Researcher: The target is a phage-related protein from Sphingomonas.

Target sequence: MAQFPTQPVLSRGESPSLFDRVLEDNTVKSDTEGGYEFRRPRFTRARRITFTTGFIALPHADYQTIMAFEAAHTRSLPFTYFDYLHGTFHQVRFDEVKTKYVGVGRNRMWDITIKMTEV

Starting nanobody: QVQLVESGGGLVQAGGSLRLSCAVSGRIDSDDYFGWFRQAPGKEREFVATINWGNGLTLYADSVKGRFTISRDTAKNMVFLQMNSLKIEDTALYYCAVYEPDEDDPDYSRYEPAYWGQGTQVTVSS

Computed backbone of the complex, before any changes:
């Protein structure tokens, strides 16, 4: 299974200021008697993690590498992502990839924001 | 099935260098990742670096990039952590660990280190 591109394949790594992780909400609100509500688990499997990450001012060659990887793994093909803050490997699929051109003069550069969810 | 023994810890002045070693015994697959983690008193254990046994690709925590280098010697079954430009906040118990990916595991969607060493203490003084 392919791994999400890192250094040295890219000239620089993910931007830590863009990194976030969210556990899925696996609860169901119950009908209540006595005028209050409580939550219970919706399912018993481990809660999936959704990661947000990205790059700030990524050089164009690295942008092309990221976009080729996304094109190879669109929709149905999982890939391996390493959470470098927690030291864990995750099998994920892309949810969303946003790009914004931010080049200056001859320097073609991109901001990229990526969301991916555990399979 | 894998045993990991760390060595090389000690007391070092800020700005100094230290090299940690991890002796690996037992079965090693080329797909295995070996890593270093550390835990300071009163803090959660944190990732430092990892290396793939077969292809040598490395990953680092941002806090150590440019200062620490992970390496391995496949002939001697050793993993190393070269620590340069040490800071007081690098003081911790350092653990060697191994990831053993297994696509047949029902929890394959997420994997953490499978085996850990006992740790070696690194203390950085001013």
């Amino acid at each position: 299974m392919a791994q999400f591109p890192t250094q040295p394949v890219l000239s620089r790594g993910e931007s830590p200021s863009l990194f976030d992780r969210v556990l899925e909400d696996n609860t169901v609100k119950s009908d209540t008697e006595g005028g209050y509500e409580f939550r219970r688990p919706r399912f018993t499997r481990a809660r999936r993690i959704t990661f947000t990450t990205g790059f700030i001012a990524l050089p164009h060659a690295d942008y092309q590498t990221i976009m080729a990887f996304e094109a190879a793994h669109t929709r149905s093909l999982p890939f391996t992502y390493f959470d470098y803050l927690h030291g864990t490997f995750h099998q994920v699929r892309f949810d969303e990839v946003k790009t914004k051109y931010v080049g200056v003069g001859r320097n073609r550069m991109w901001d990229i924001t990526i969301k991916m969810t555990e399979v | 099935q894998v045993q990991l023994v760390e060595s090389g810890g000690g007391l070092v002045q800020a700005g100094g260098s230290l090299r940690l070693s991890c002796a690996v015994s037992g079965r090693i697959d080329s797909d295995d990742y070996f890593g270093w983690f550390r835990q300071a008193p009163g803090k959660e254990r944190e990732f430092v670096a990892t290396i793939n046994w077969g292809n040598g690709l490395t990953l680092y925590a941002d806090s150590v990039k440019g200062r620490f280098t992970i390496s391995r010697d496949t002939a001697k079954n050793m993993v190393f952590l070269q620590m340069n430009s040490l800071k007081i906040e690098d003081t911790a118990l350092y653990y060697c660990a191994v990831y053993e990916p297994d696509e047949d595991d029902p929890d394959y969607s997420r994997y953490e280190p499978a085996y850990w060493g006992q740790g070696t203490q690194v203390t950085v003084s001013s």

Modeller: Every structure and binding effect discussed here is inferred by computation, not measured.

Researcher: Numbering each chain sequentially, what does the binder's first step, Y99I/Y108K in CDR3, do?

Modeller: Tyr99 rests on target Gly87 and Phe89 and hydrogen-bonds to Gly87's backbone; Tyr108 touches target Gln91. Predicted affinity falls sharply, and no reliable binding pose emerges. Isoleucine lacks Tyr99's ring and hydroxyl, a plausible cause, but either swap could be responsible.

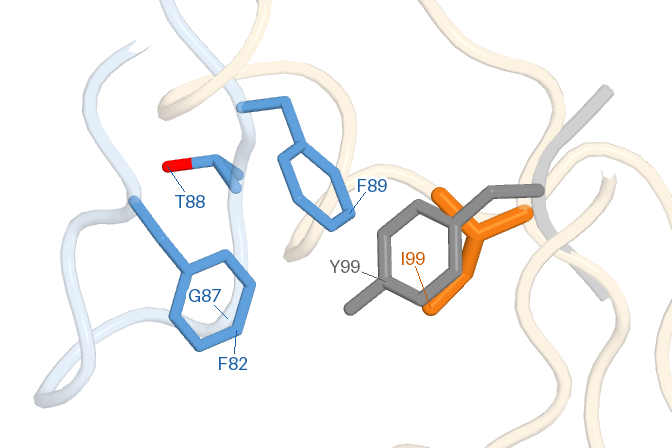
Y99I overlaid on the earlier pose, with the old side chain gray, the new one orange, and target Phe82, Gly87, Thr88 and Phe89 blue. The close-ups each come from a single predicted structure, whose polar contacts are dashed; the description keeps to bonds found in a majority of the models.

Researcher: What about Y33L, in CDR1?

Modeller: Tyr33 hydrogen-bonds to target Gln3 and lies against Phe89. The variant scores far below the starting design and cannot be placed confidently. Leucine probably cannot replace the ring's broad surface.

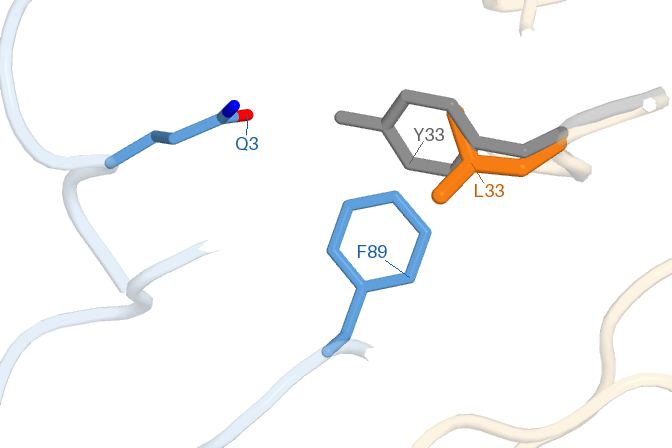
Y33L overlaid on the earlier pose, beside target Gln3 and Phe89.

Researcher: And Y33W/P101I?

Modeller: Tyr33 has those same contacts, while Pro101 in CDR3 has no steady partner. The pair is predicted to be helpful and becomes the current lead. Trp33 covers target Gln3 and Phe89 without the hydrogen bond, and Ile101 also meets Phe89. Binder Tyr99 gains target Phe82 and binder Glu103 reaches target Met1, while binder Glu112 leaves target Thr88. Better burial of Phe89 may explain the gain, though neither swap is isolated.

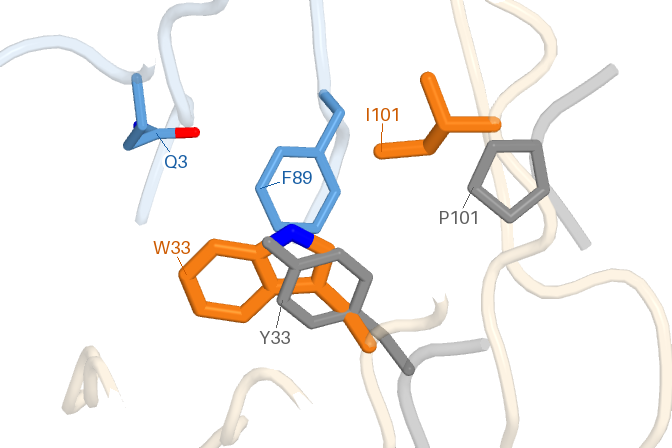
Y33W/P101I beside target Gln3 and Phe89.

Researcher: How does R110Y, in CDR3, fare?

Modeller: Arg110 forms a salt bridge with target Glu118, hydrogen-bonds to Arg47's backbone, and touches Ile49 and His90. The swap scores below the current lead and is dropped. Tyr110 touches only target Thr88 and His90; its rigid ring may fit less comfortably than a flexible chain.

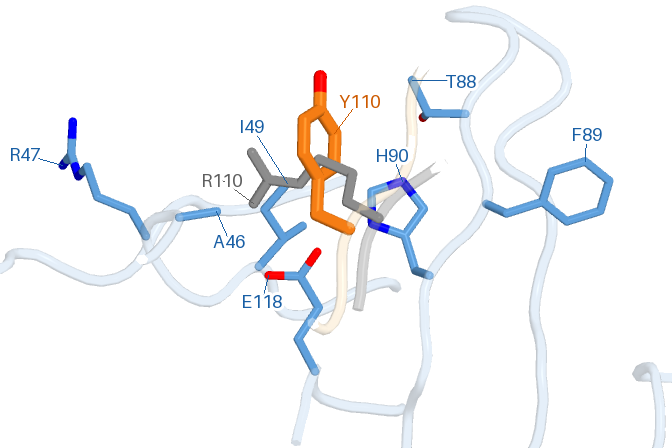
R110Y among target Arg47, Ile49, Thr88, His90 and Glu118.

Researcher: What happens next door, with S109I?

Modeller: Ser109 shares a backbone hydrogen bond with target Gln91. Predicted affinity is about unchanged, so serine stays. Ile109 preserves that bond and adds contacts with target Arg48, Glu118 and Val119, which bring no evident benefit.

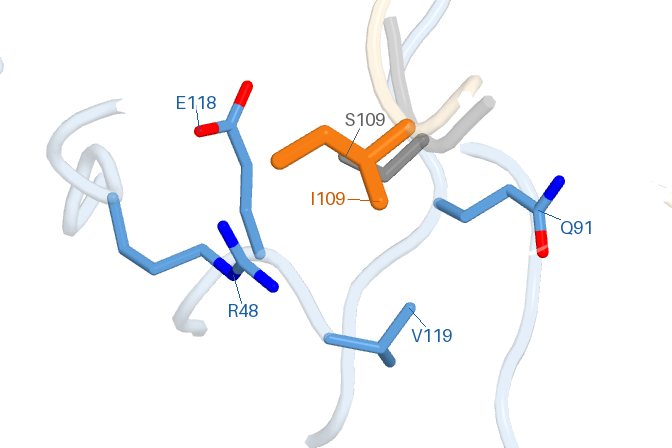
S109I with target Arg48, Gln91, Glu118 and Val119.

Researcher: And E103Y/S109T, both in CDR3?

Modeller: Glu103 touches target Met1 and hydrogen-bonds to its backbone, while Ser109 pairs with target Gln91. This step is predicted to be very harmful, leaving no dependable pose. Threonine can keep a backbone bond, so losing the glutamate is the likelier cause, though unproven.

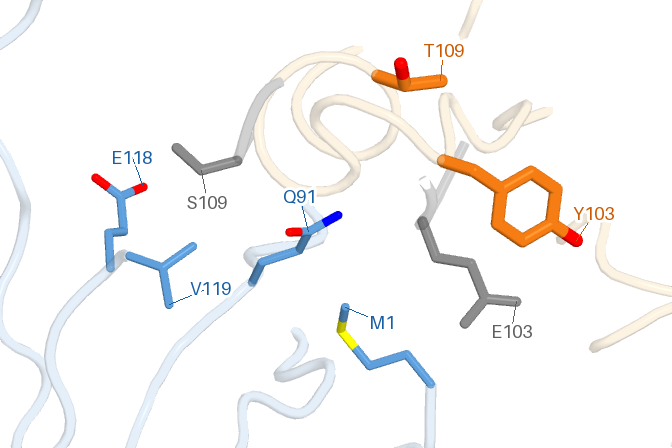
E103Y/S109T overlaid on the earlier pose, near target Met1, Gln91, Glu118 and Val119.

Researcher: What does T50I/Y108E do?

Modeller: Thr50 in CDR2 sits against target Phe82, and Tyr108 now only grazes target Gln91. The pair scores about level with the current lead and is not kept. Ile50 adds target Phe89, and Glu108 remains peripheral. However, binder Phe47 loses target Gly87 and binder Leu59 loses Phe89, so gains and losses may cancel.

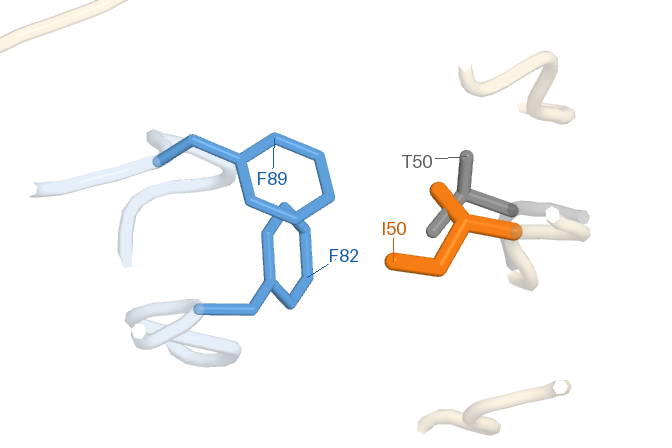
T50I beside target Phe82 and Phe89.

Researcher: What about Y111F, in CDR3?

Modeller: Tyr111 pairs backbones with target Phe89, leans on Phe89 and Gln91, and hydrogen-bonds to Gln91. The swap is predicted to be harmless, but tyrosine stays. Phe111 keeps everything except the Gln91 hydrogen bond, suggesting the hydroxyl is dispensable. Binder Tyr99 also slips off target Phe82.

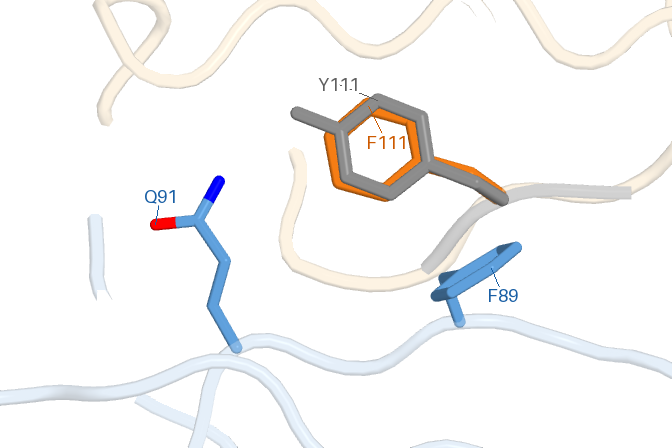
Y111F beside target Phe89 and Gln91.

Researcher: How does Y99V/R110H compare?

Modeller: Tyr99 lies across target Phe82, Gly87 and Phe89; Arg110 engages target Arg47, Ile49, His90 and Glu118. Predicted affinity falls steeply, with no trustworthy pose. Valine may be too small to fill Tyr99's place, but the histidine could contribute too.

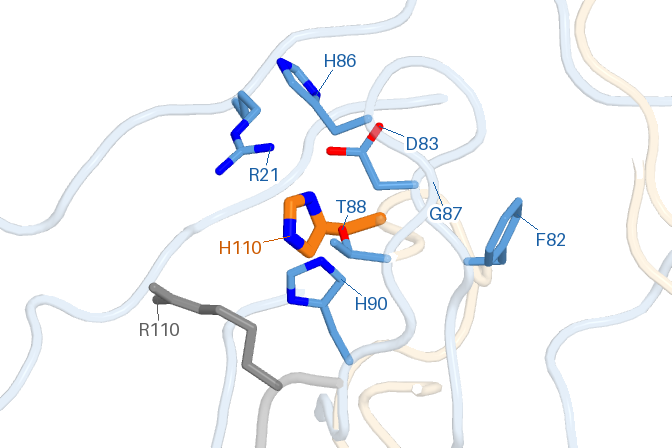
R110H overlaid on the earlier pose, with target residues including His86, Gly87, Thr88 and His90.

Researcher: And R110M by itself?

Modeller: This again replaces the arginine bonded to target Glu118 and Arg47. Predicted affinity holds roughly steady, and the current lead stands. Met110 touches target Thr88 and His90, while binder Ser109 picks up Glu118. The salt bridge therefore seems optional. Tyrosine has the same partners here yet fares worse, so flexibility may matter; the contacts alone do not settle it.

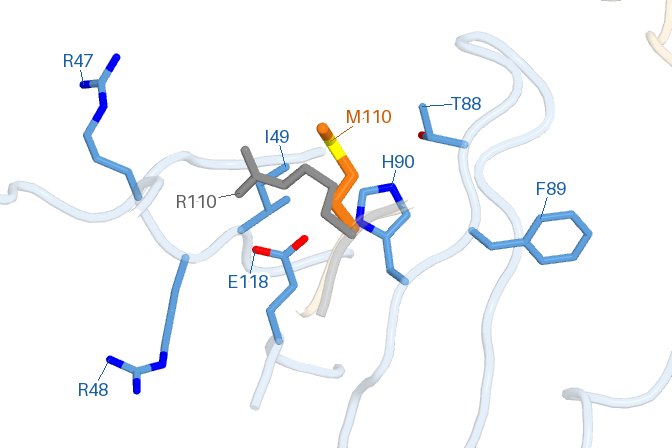
R110M among target Arg47, Ile49, Thr88, His90 and Glu118.

Researcher: What does L59F do in CDR2?

Modeller: Leu59 touches target Thr6, Phe82 and Phe89. Predicted affinity rises, making this the current lead. Phe59 keeps target Thr6 and Phe82 and trades Phe89 for Gln3. Its larger, flat ring probably better spans the space between the target's N-terminal loop and Phe82.

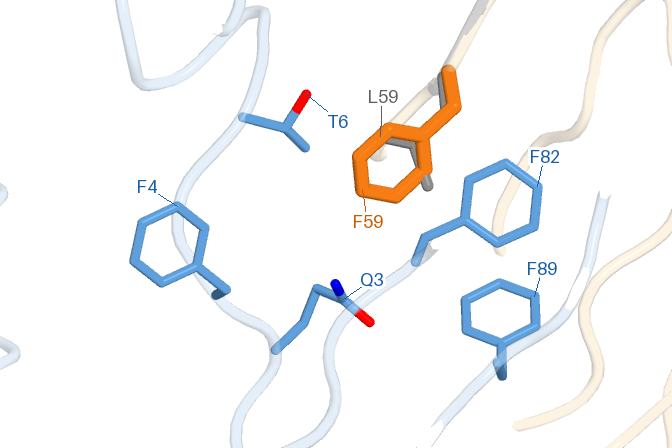
L59F among target Gln3, Phe4, Thr6, Phe82 and Phe89.

Researcher: And F59Y/P113D?

Modeller: Phe59 rests on target Gln3, Thr6 and Phe82, while Pro113 in CDR3 just brushes target Gly87. The step scores far below the current lead, and its placement is uncertain. Burying a hydroxyl could be costly, as could replacing a loop-stiffening proline with a charge; the two cannot be separated here.

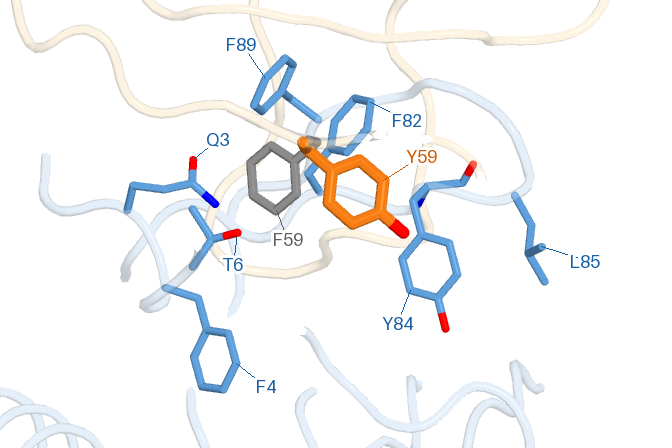
F59Y overlaid on the earlier pose, near target Gln3, Thr6, Phe82, Tyr84 and Phe89.

Researcher: What about Y111M?

Modeller: Tyr111 contacts and hydrogen-bonds to both target Phe89 and Gln91. The swap is predicted to be harmless and is not adopted. Met111 keeps only the Phe89 packing and backbone bond. Elsewhere, binder Asp107 gains a salt bridge to target Arg48, and binder Phe59 and Glu112 reach target Phe89 and Thr88, respectively. These gains may offset the contacts that binder Trp33 and Leu57 lose with the target's N-terminal loop.

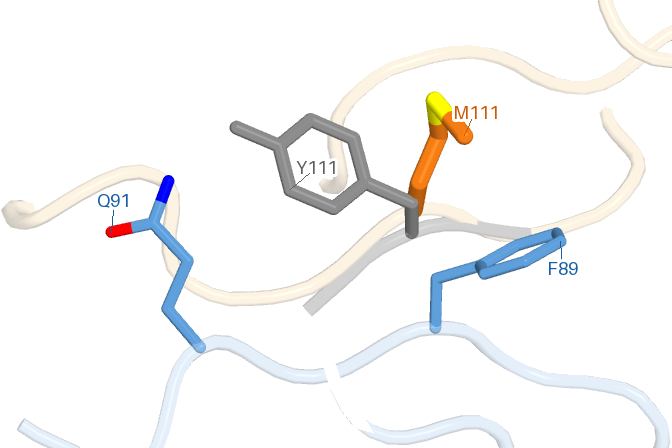
Y111M beside target Phe89 and Gln91.

Researcher: How about S109I/Y111W?

Modeller: Ser109 and Tyr111 pair with the target strand at Gln91 and Phe89, with the tyrosine touching both. The combination scores above the current lead and replaces it. Both backbone bonds persist, Ile109 meets target Arg48, and Trp111 spreads over target Phe89, His90 and Gln91. Since S109I alone is neutral in an earlier design, the broader ring probably contributes, perhaps in cooperation with isoleucine.

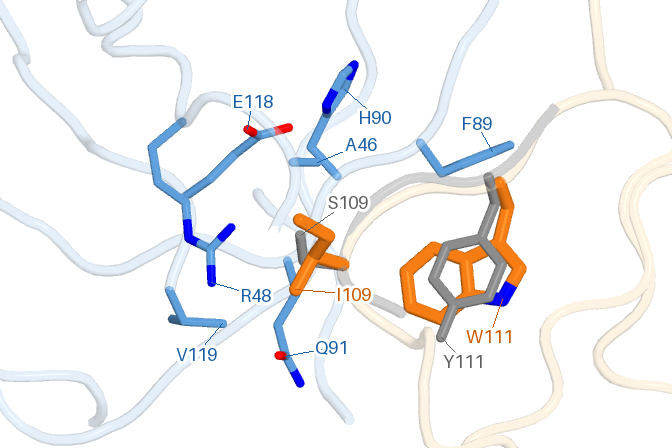
S109I/Y111W with target Arg48, Phe89, His90 and Gln91.

Researcher: And I101L/I109T?

Modeller: Ile101 touches target Phe89; Ile109 touches target Arg48 and pairs with Gln91. Predicted affinity barely moves, so both isoleucines stay. Leu101 still meets Phe89, and Thr109 keeps the backbone bond while contacting target Gln91 and Val119. Both positions seem to tolerate similarly sized replacements.

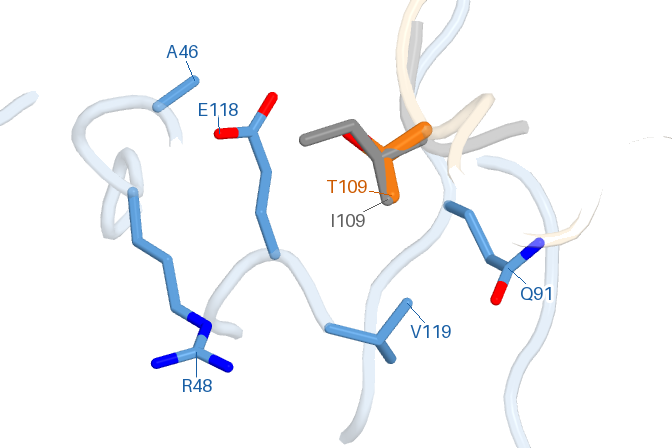
I109T among target Arg48, Gln91, Glu118 and Val119.

Researcher: Which design is best overall?

Modeller: The one carrying Y33W/L59F/P101I/S109I/Y111W. It scores far above the start, with a confidently predicted interface.

Final sequence: QVQLVESGGGLVQAGGSLRLSCAVSGRIDSDDWFGWFRQAPGKEREFVATINWGNGLTFYADSVKGRFTISRDTAKNMVFLQMNSLKIEDTALYYCAVYEIDEDDPDYIRWEPAYWGQGTQVTVSS

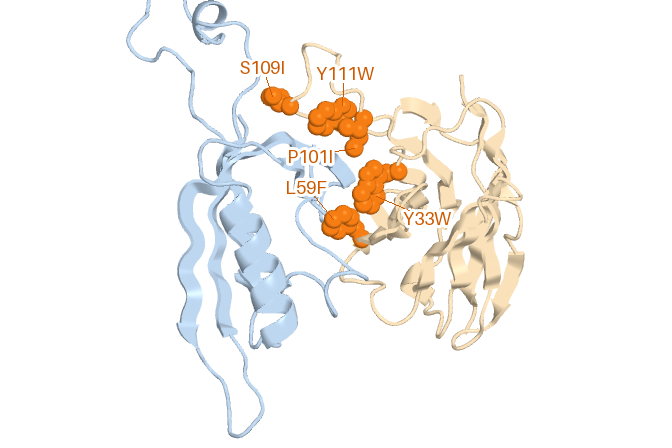
The whole final complex, with the target pale blue, the binder pale orange and the changed side chains as orange spheres.

Researcher: What does this target want from a binder?

Modeller: The predictions favor aromatic and nonpolar cover around target Phe82 and Phe89, supplied by binder Trp33, Phe59, Tyr99 and Ile101, with framework Phe47 alongside. They also favor backbone pairing from binder positions 109 and 111 to target Gln91 and Phe89, best with isoleucine and tryptophan together. Binder position 110 suits a long, flexible chain, either arginine or methionine, and Glu103 appears worth keeping against target Met1.

In the binder, the predictions argue against leucine at 33 and tyrosine at 110. Shrinking Tyr99, replacing Glu103 with tyrosine, or adding polarity at 59 and 113 also looks risky, though that evidence comes only from paired swaps.